# Side-chain chemistry of a minibinder for HigA

How does a small helical protein grip a surface that mixes acidic side chains with an arginine, a methionine and small residues that leave the backbone accessible? Charged groups need partners to make up for the water they lose on binding, while nonpolar patches need side chains of matching shape. This is the problem posed by a site on killer suppression protein HigA from Burkholderiales.

Target sequence: MGLEVAFRSKELRSTCESPAKAKRELGEGAAAALRRYLADLEAAETVAELVEMGLDFENCGSKVGLIRFGLSEGRHLYCEVNHQHVPMSGEAVDWSKVSRLKVIHIGGDL

Starting binder, 70 residues: SNGEREEERQEALAAVNAILKVLRKLLRKLRQMDKESTSPEEKERLERQIDEVIEKFVFYQKIKRALNAQ

Predicted complex (target, then binder):
Amino acid sequence: MGLEVAFRSKELRSTCESPAKAKRELGEGAAAALRRYLADLEAAETVAELVEMGLDFENCGSKVGLIRFGLSEGRHLYCEVNHQHVPMSGEAVDWSKVSRLKVIHIGGDL
Amino acid sequence: SNGEREEERQEALAAVNAILKVLRKLLRKLRQMDKESTSPEEKERLERQIDEVIEKFVFYQKIKRALNAQ
Repeated sequence: MGLEVAFRSKELRSTCESPAKAKRELGEGAAAALRRYLADLEAAETVAELVEMGLDFENCGSKVGLIRFGLSEGRHLYCEVNHQHVPMSGEAVDWSKVSRLKVIHIGGDL
Repeated sequence: SNGEREEERQEALAAVNAILKVLRKLLRKLRQMDKESTSPEEKERLERQIDEVIEKFVFYQKIKRALNAQ
């Protein structure tokens, strides 16, 4: 099974799974970016592969394994590593071993 | 026979992996071009191309997953 994506809430899942709802809530540009990121997540086996596919994400220093993808106008898709133990290589997350993410927020800065 | 089936599976996996490698490289290149572009028209065209390549990548990943599940 490829990279697994879970959701913190039914509302977040609904926004991700409904293009019409995403467009209403986020606007056309951010909704298109969200749909593209979700397709990337479906395509990859690990987060390291996303980097190999040319995606950029930001580490959010507030929590180990919390990352975000830019959507538009200061909004982001926030995901956290969804493993029992966050895979580490020294002090850094080992993204080559991350195959599970959880969407925790879509919107402005946390 | 089981031997022939396994050889066919391995050949299919090798072909799919080769395709995925090409698609991954293409995605990286298209995304770099999109990042560097300042033309709204060019960016829109690149984003459509990226979407098409992602669709193909997903298709072949599903084939790979099915072959590995046999």

All structures here are predicted, and effects on binding are computed from their interfaces rather than measured. Every mutation is in the binder, and each trial is compared with the working design, the best variant up to that point.

1. What does Arg31Lys do in the binder's first helix, where the arginine forms a salt bridge with target Asp40, hydrogen-bonds to the target Met53 backbone and rests against target Gly54 and Leu55? Predicted binding is reduced, and the starting design stays. No reliable binding arrangement emerges. Since lysine keeps the charge, arginine's broad, hydrogen-bonding guanidinium group may be what matters.

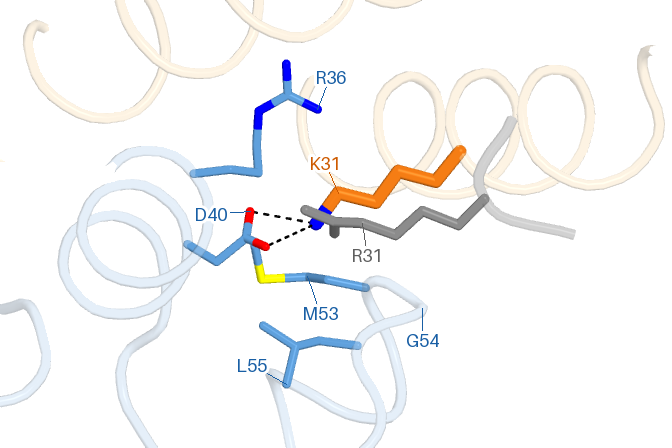
Arg31Lys near target Arg36, Asp40 and Met53, with the old side chain gray, the new one orange and target residues blue. Each close-up shows one of several predicted models, with close polar atoms joined by dashes; the description keeps to bonds found in a majority of the models.

2. Binder Arg28 hydrogen-bonds to the backbone of target Val51 and Glu52, while Gln61, on the binder's second helix, hydrogen-bonds to target Glu45 and the target Ala43 backbone. How does Arg28Lys/Gln61Met fare? Predicted binding is greatly improved, and this becomes the working design. The binder shifts: its Lys28 has no steady partner, its Met61 lies against target Glu49 and Glu52, and its Glu47 gains a salt bridge with target Arg36. The new seating may explain the gain, but neither mutation can be credited alone.

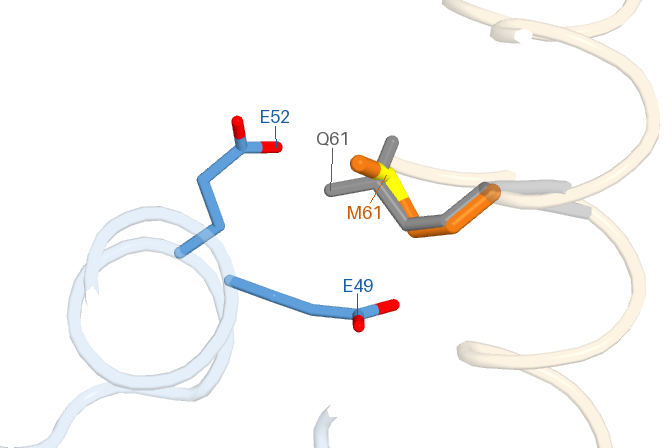
Gln61Met beside target Glu49 and Glu52, with the old binder laid onto the new pose.

3. What follows from Arg24Phe/Ile50Gln, when binder Arg24 pairs with target Glu52 and binder Ile50 leans on target Arg36? The variant is expected to be a much weaker binder and is set aside. It cannot be placed with confidence. Losing a charge pair on one helix, nonpolar packing on the other, or both could be responsible.

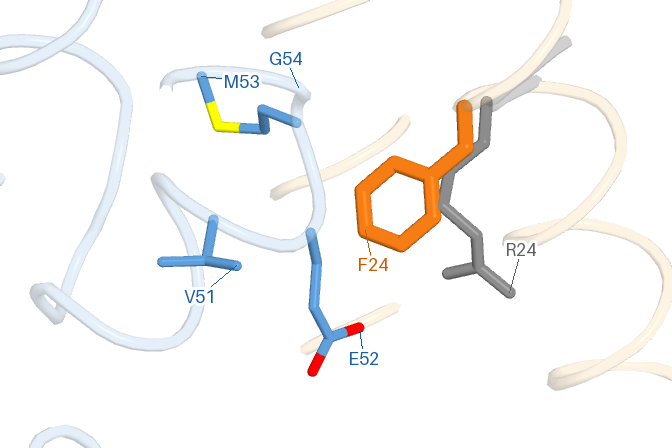
Arg24Phe near target Glu52 and Met53, with the variant laid onto the earlier pose.

4. Binder Arg31 holds target Asp40 and the target Met53 backbone, and binder Asp51 forms a salt bridge with target Arg36. What is the effect of Arg31Lys/Asp51Gln? Predicted binding is far weaker, and neither mutation is kept. The model finds no dependable pose. Neutralizing the aspartate may compound the cost of the lysine, though its share is not isolated.

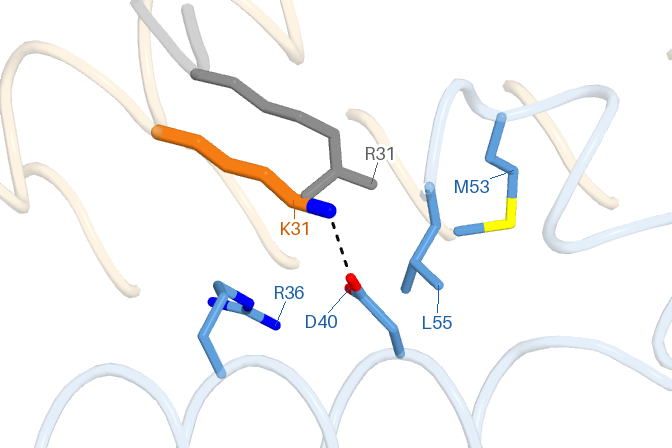
Arg31Lys among target Arg36, Asp40, Met53 and Leu55.

5. How does Glu47Asp/Ile54Leu affect the second helix, where the glutamate pairs with target Arg36 and the isoleucine touches target Met53? It is predicted to stabilize the complex and is carried forward. The pose shifts, with binder Asp47 against target Arg36 and binder Leu54 across target Arg36, Ala39 and Asp40. Leucine branches farther from the backbone than isoleucine and may fit this target helix better, although the shorter acid could also contribute.

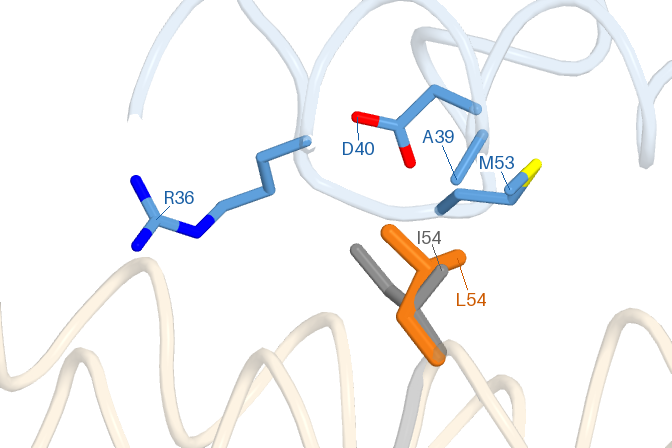
Ile54Leu with target Arg36, Ala39, Asp40 and Met53, the old binder overlaid on the new pose.

6. Binder Asp47 rests on target Arg36, while binder Arg65 touches target Met1, pairs with target Glu45 and hydrogen-bonds to the backbone of target Glu42 and Ala43. What comes of Asp47Ser/Arg65Glu? It underperforms by a wide margin in silico and is dropped. The serine hydrogen-bonds to target Arg36, but the glutamate keeps only the contact with target Met1. Reversing a charge beside an acidic loop is the likelier cause.

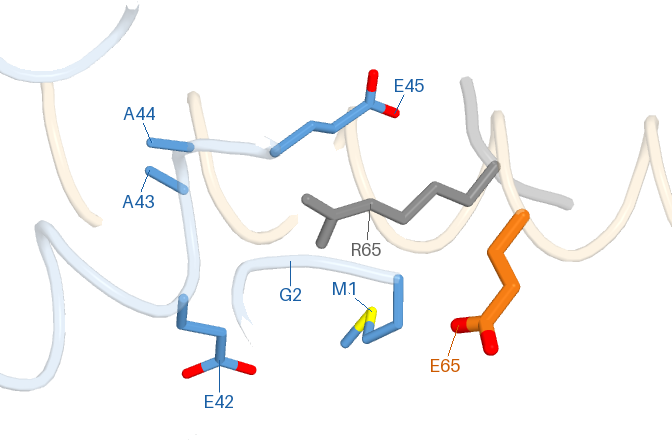
Arg65Glu near target Met1, Glu42, Ala43 and Glu45.

7. What if Arg65Asn alone puts a neutral amide in place of that same partner of target Glu45? Predicted binding is sharply reduced, so the arginine stays. The asparagine hydrogen-bonds to the backbone of target Met1 but loses the links to target Glu42, Ala43 and Glu45. This suggests that polarity is insufficient here without length or positive charge.

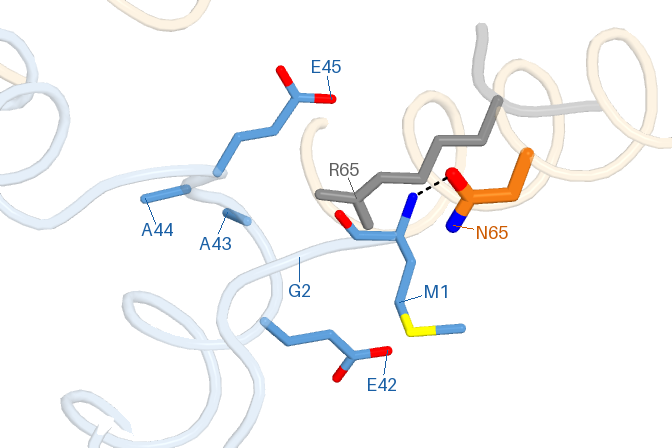
Arg65Asn with target Met1 and the stretch from Glu42 to Glu45.

8. Binder Leu20 has no steady target contact, and binder Met61 now sits on target Ala43. How does Leu20Lys/Met61Gln compare? Predicted binding is stronger, and both mutations enter the working design. The lysine forms a salt bridge with target Glu45, the glutamine lies against target Ala43 and Glu45, and binder Arg24 gains salt bridges with target Glu49 and Glu52. Better charge matching is a plausible reason, though the gain belongs to the pair.

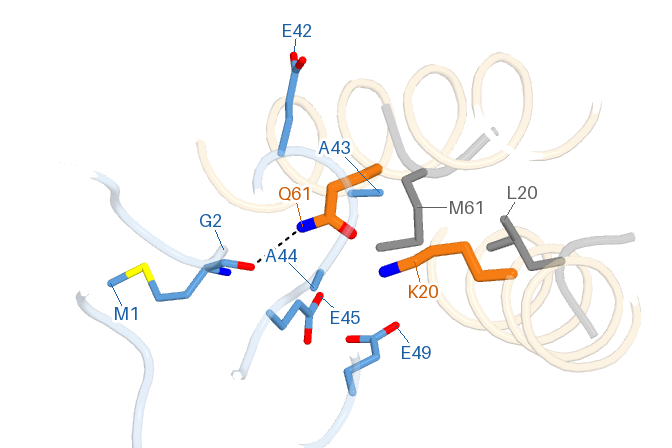
Leu20Lys/Met61Gln near target Ala43, Glu45 and Glu49.

9. What happens with Arg31Met/Phe57Ile, given that the arginine links target Asp40 to the target Met53 backbone and the phenylalanine covers target Ala43 and Met53? The pair is predicted to destabilize the complex severely and is discarded. The binder adopts a different pose, with its Met31 on target Ala39 and Asp40 and its Ile57 on target Glu42. Methionine cannot supply arginine's polar bonds, which may help set the binder's orientation, but either mutation could be involved.

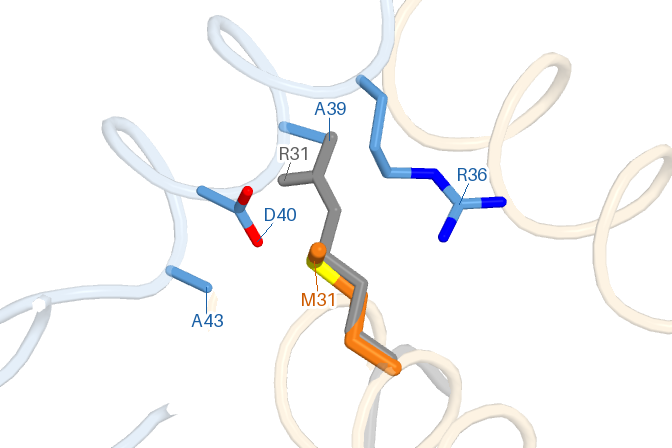
Arg31Met near target Ala39 and Asp40, with the old binder laid onto the new pose.

10. Binder Arg31 pairs with target Asp40 but also lies close to the like charge of target Arg36. What does Arg31Glu do? Predicted binding is much weaker, and the working design stands. No trustworthy arrangement is found. Repulsion from target Asp40 and loss of the backbone hydrogen bond probably outweigh any attraction to target Arg36.

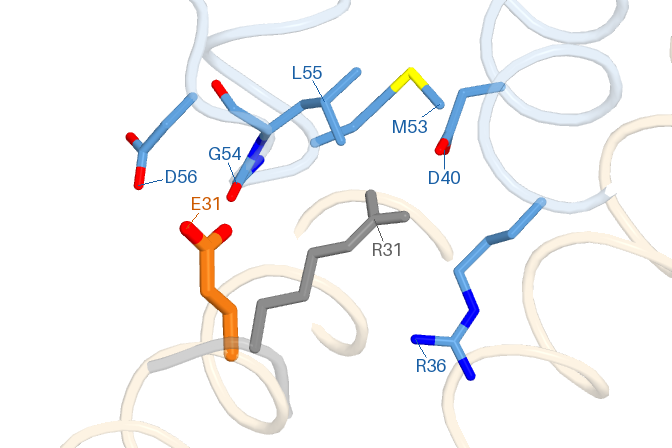
Arg31Glu near target Arg36, Asp40 and Asp56, with the variant overlaid on the earlier pose.

11. How does Arg31Lys behave in the present working design, where the arginine still engages target Asp40, Met53 and Gly54? Predicted binding is greatly reduced, and arginine is retained. The lysine keeps the salt bridge with target Asp40 and touches target Gly54, but lacks the hydrogen bond to the target Met53 backbone. The position seems to need a group that can engage the acid and the backbone at once.

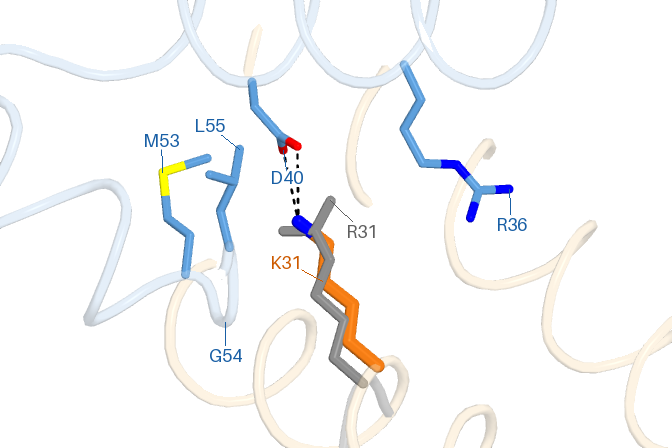
Arg31Lys beside target Asp40, Met53 and Gly54.

12. Binder Lys20 pairs with target Glu45, and binder Phe57 lies over target Ala43 and Met53. What is the result of Lys20Gln/Phe57Trp? The variant is expected to be a far weaker binder and is not kept. Its placement is too uncertain for contacts to explain why. The larger ring may crowd the interface, and the lost charge may add to the cost.

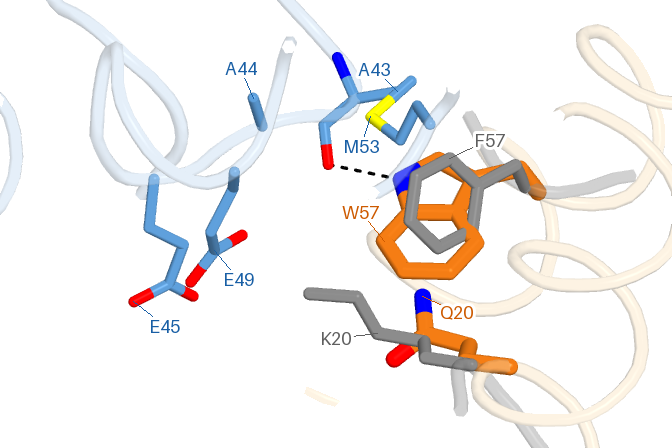
Lys20Gln/Phe57Trp near target Ala43, Glu45, Glu49 and Met53.

13. What does Asp47Ala change, when the aspartate now meets target Arg36 through a salt bridge and a hydrogen bond from the binder backbone? Predicted binding is essentially unchanged, and the working design keeps aspartate. Alanine preserves the backbone bond and gives up the salt bridge. That bridge appears dispensable, perhaps because binder Asp51 also pairs with target Arg36.

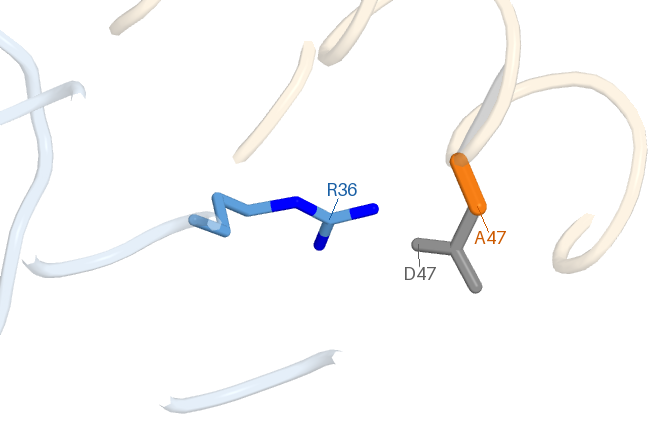
Asp47Ala beside target Arg36.

14. What about Phe57Ala, which removes the ring that contacts target Ala43 and Met53? It outperforms the working design in silico and replaces it. The alanine only grazes target Ala43, and binder Lys20 loses its bridge to target Glu45, but binder Lys28 gains a backbone-to-backbone hydrogen bond with target Met53. Removing bulk may let the first helix settle more snugly against the target.

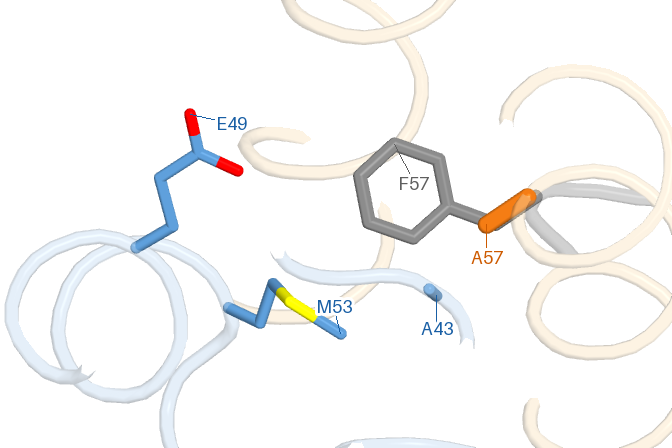
Phe57Ala with target Ala43, Glu49 and Met53.

15. Binder Leu54 rests on target Arg36, Ala39 and Asp40, and binder Val58 on target Ala39, Glu42 and Ala43. How does Leu54Asn/Val58Trp fare? Predicted binding is far weaker, so both mutations are left behind. The asparagine hydrogen-bonds to target Asp40, and the tryptophan touches only target Glu42. Neither covers the target alanines, which suggests that this patch suits aliphatic side chains of moderate size, though the two effects cannot be separated.

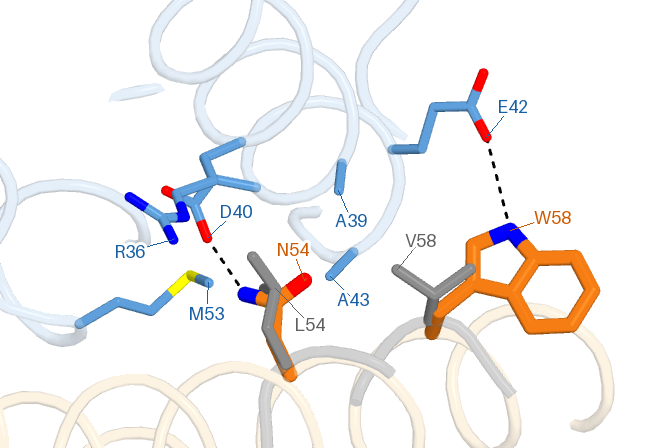
Leu54Asn/Val58Trp along target Ala39, Asp40, Glu42 and Ala43.

16. Binder Arg24 forms salt bridges with target Glu49 and Glu52 and touches target Met53. What does the charge reversal Arg24Glu do? Predicted binding is about the same, and arginine stays. The glutamate lies against target Glu49 and Met53 despite the nearby like charge. New bonds elsewhere may compensate: binder Lys20 reaches target Glu49 and the target Ala43 backbone, and binder Arg65 reaches the target Glu42 backbone.

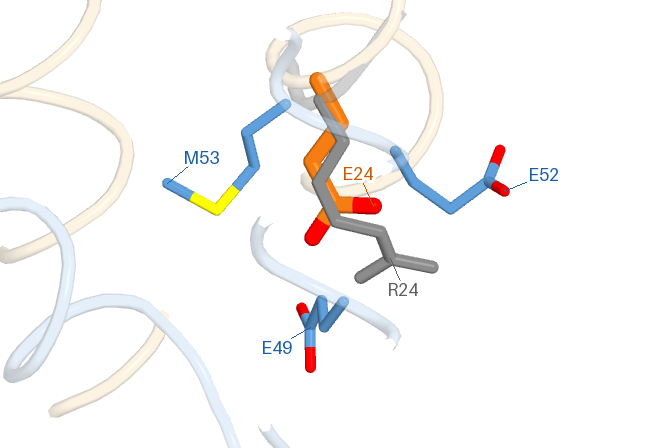
Arg24Glu near target Glu49, Glu52 and Met53.

17. And what of Arg24Lys, which offers those same target glutamates a different positive group? Predicted binding is again roughly unchanged, and the mutation is not adopted. Lysine keeps the salt bridges with target Glu49 and Glu52. Arginine, glutamate and lysine all contact target Glu49 and Met53, so that shared packing may matter more here than the sign of the charge.

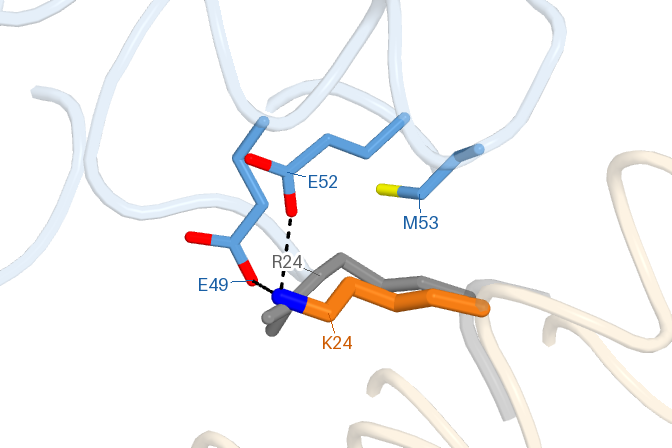
Arg24Lys beside target Glu49, Glu52 and Met53.

18. Binder Gln61 touches target Ala43 and hydrogen-bonds to target Glu45, which also pairs with binder Lys64. What follows from Gln61Phe/Lys64Asn? It is predicted to destabilize the complex greatly and is rejected. The ring spreads over target Gly2, Ala43, Ala44 and Glu45, while the asparagine hardly reaches that glutamate. Together the mutations probably cover a carboxylate while depriving it of polar partners, and a regained bridge from binder Lys20 does not appear to compensate.

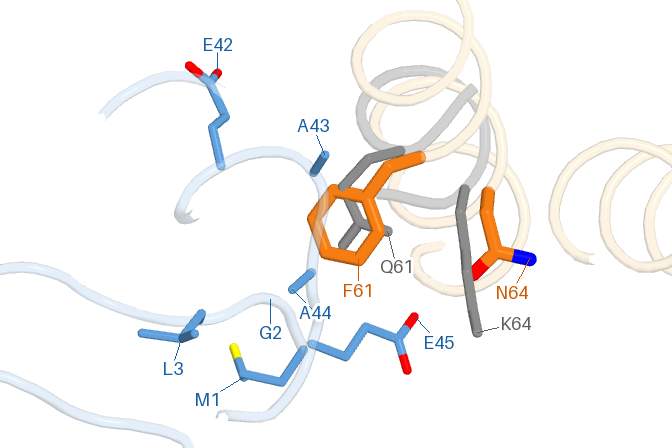
Gln61Phe/Lys64Asn around target Gly2, Ala43, Ala44 and Glu45.

19. What does Val58Tyr/Arg65His do, when the valine sits on target Ala39, Glu42 and Ala43 and the arginine now only brushes target Met1 and Glu42? The variant underperforms in silico, and the working design stands. The tyrosine contacts only target Glu42, and the histidine rests on target Met1. Like tryptophan, tyrosine may be too large to fit over the target alanines, though losing arginine's charge could also count.

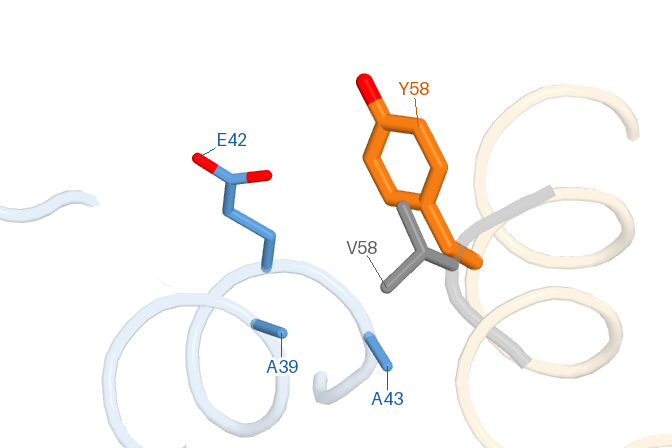
Val58Tyr near target Ala39, Glu42 and Ala43.

The best design overall is that of trial 14, which is expected to be a much stronger binder than the start and has a confidently predicted interface. It carries Leu20Lys/Arg28Lys/Glu47Asp/Ile54Leu/Phe57Ala, with position 61 back at glutamine.

Final sequence: SNGEREEERQEALAAVNAIKKVLRKLLKKLRQMDKESTSPEEKERLDRQIDEVLEKAVFYQKIKRALNAQ

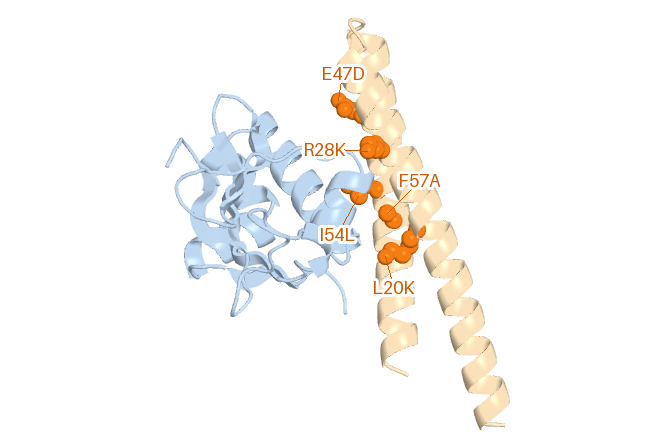
The final complex, with the target pale blue, the binder pale orange and the side chains that differ from the start as orange spheres.

On the binder's first helix, the predictions most clearly favor Arg31, which joins target Asp40 to the target Met53 backbone as lysine does not. Nearby, binder Lys28 bonds to that target methionine through its own backbone, and binder Lys35 pairs with target Asp56. On the second helix, they favor aliphatic Leu54 and Val58 over the patch around target Ala39 and Ala43, a small residue at 57, and polar or positive side chains at 61, 64 and 65 near target Glu45. Binder Ile50 and Asp51 supply packing and a countercharge for target Arg36. The evidence at 50, 51, 54, 58, 61 and 64 comes from paired mutations and is less certain.

Binder positions 24 and 47 are more forgiving, as each can give up its salt bridging with little predicted effect. The predictions argue against replacing binder Arg31, putting asparagine or an acid at 65, placing large rings at 58, or stripping target Glu45 of its polar partners.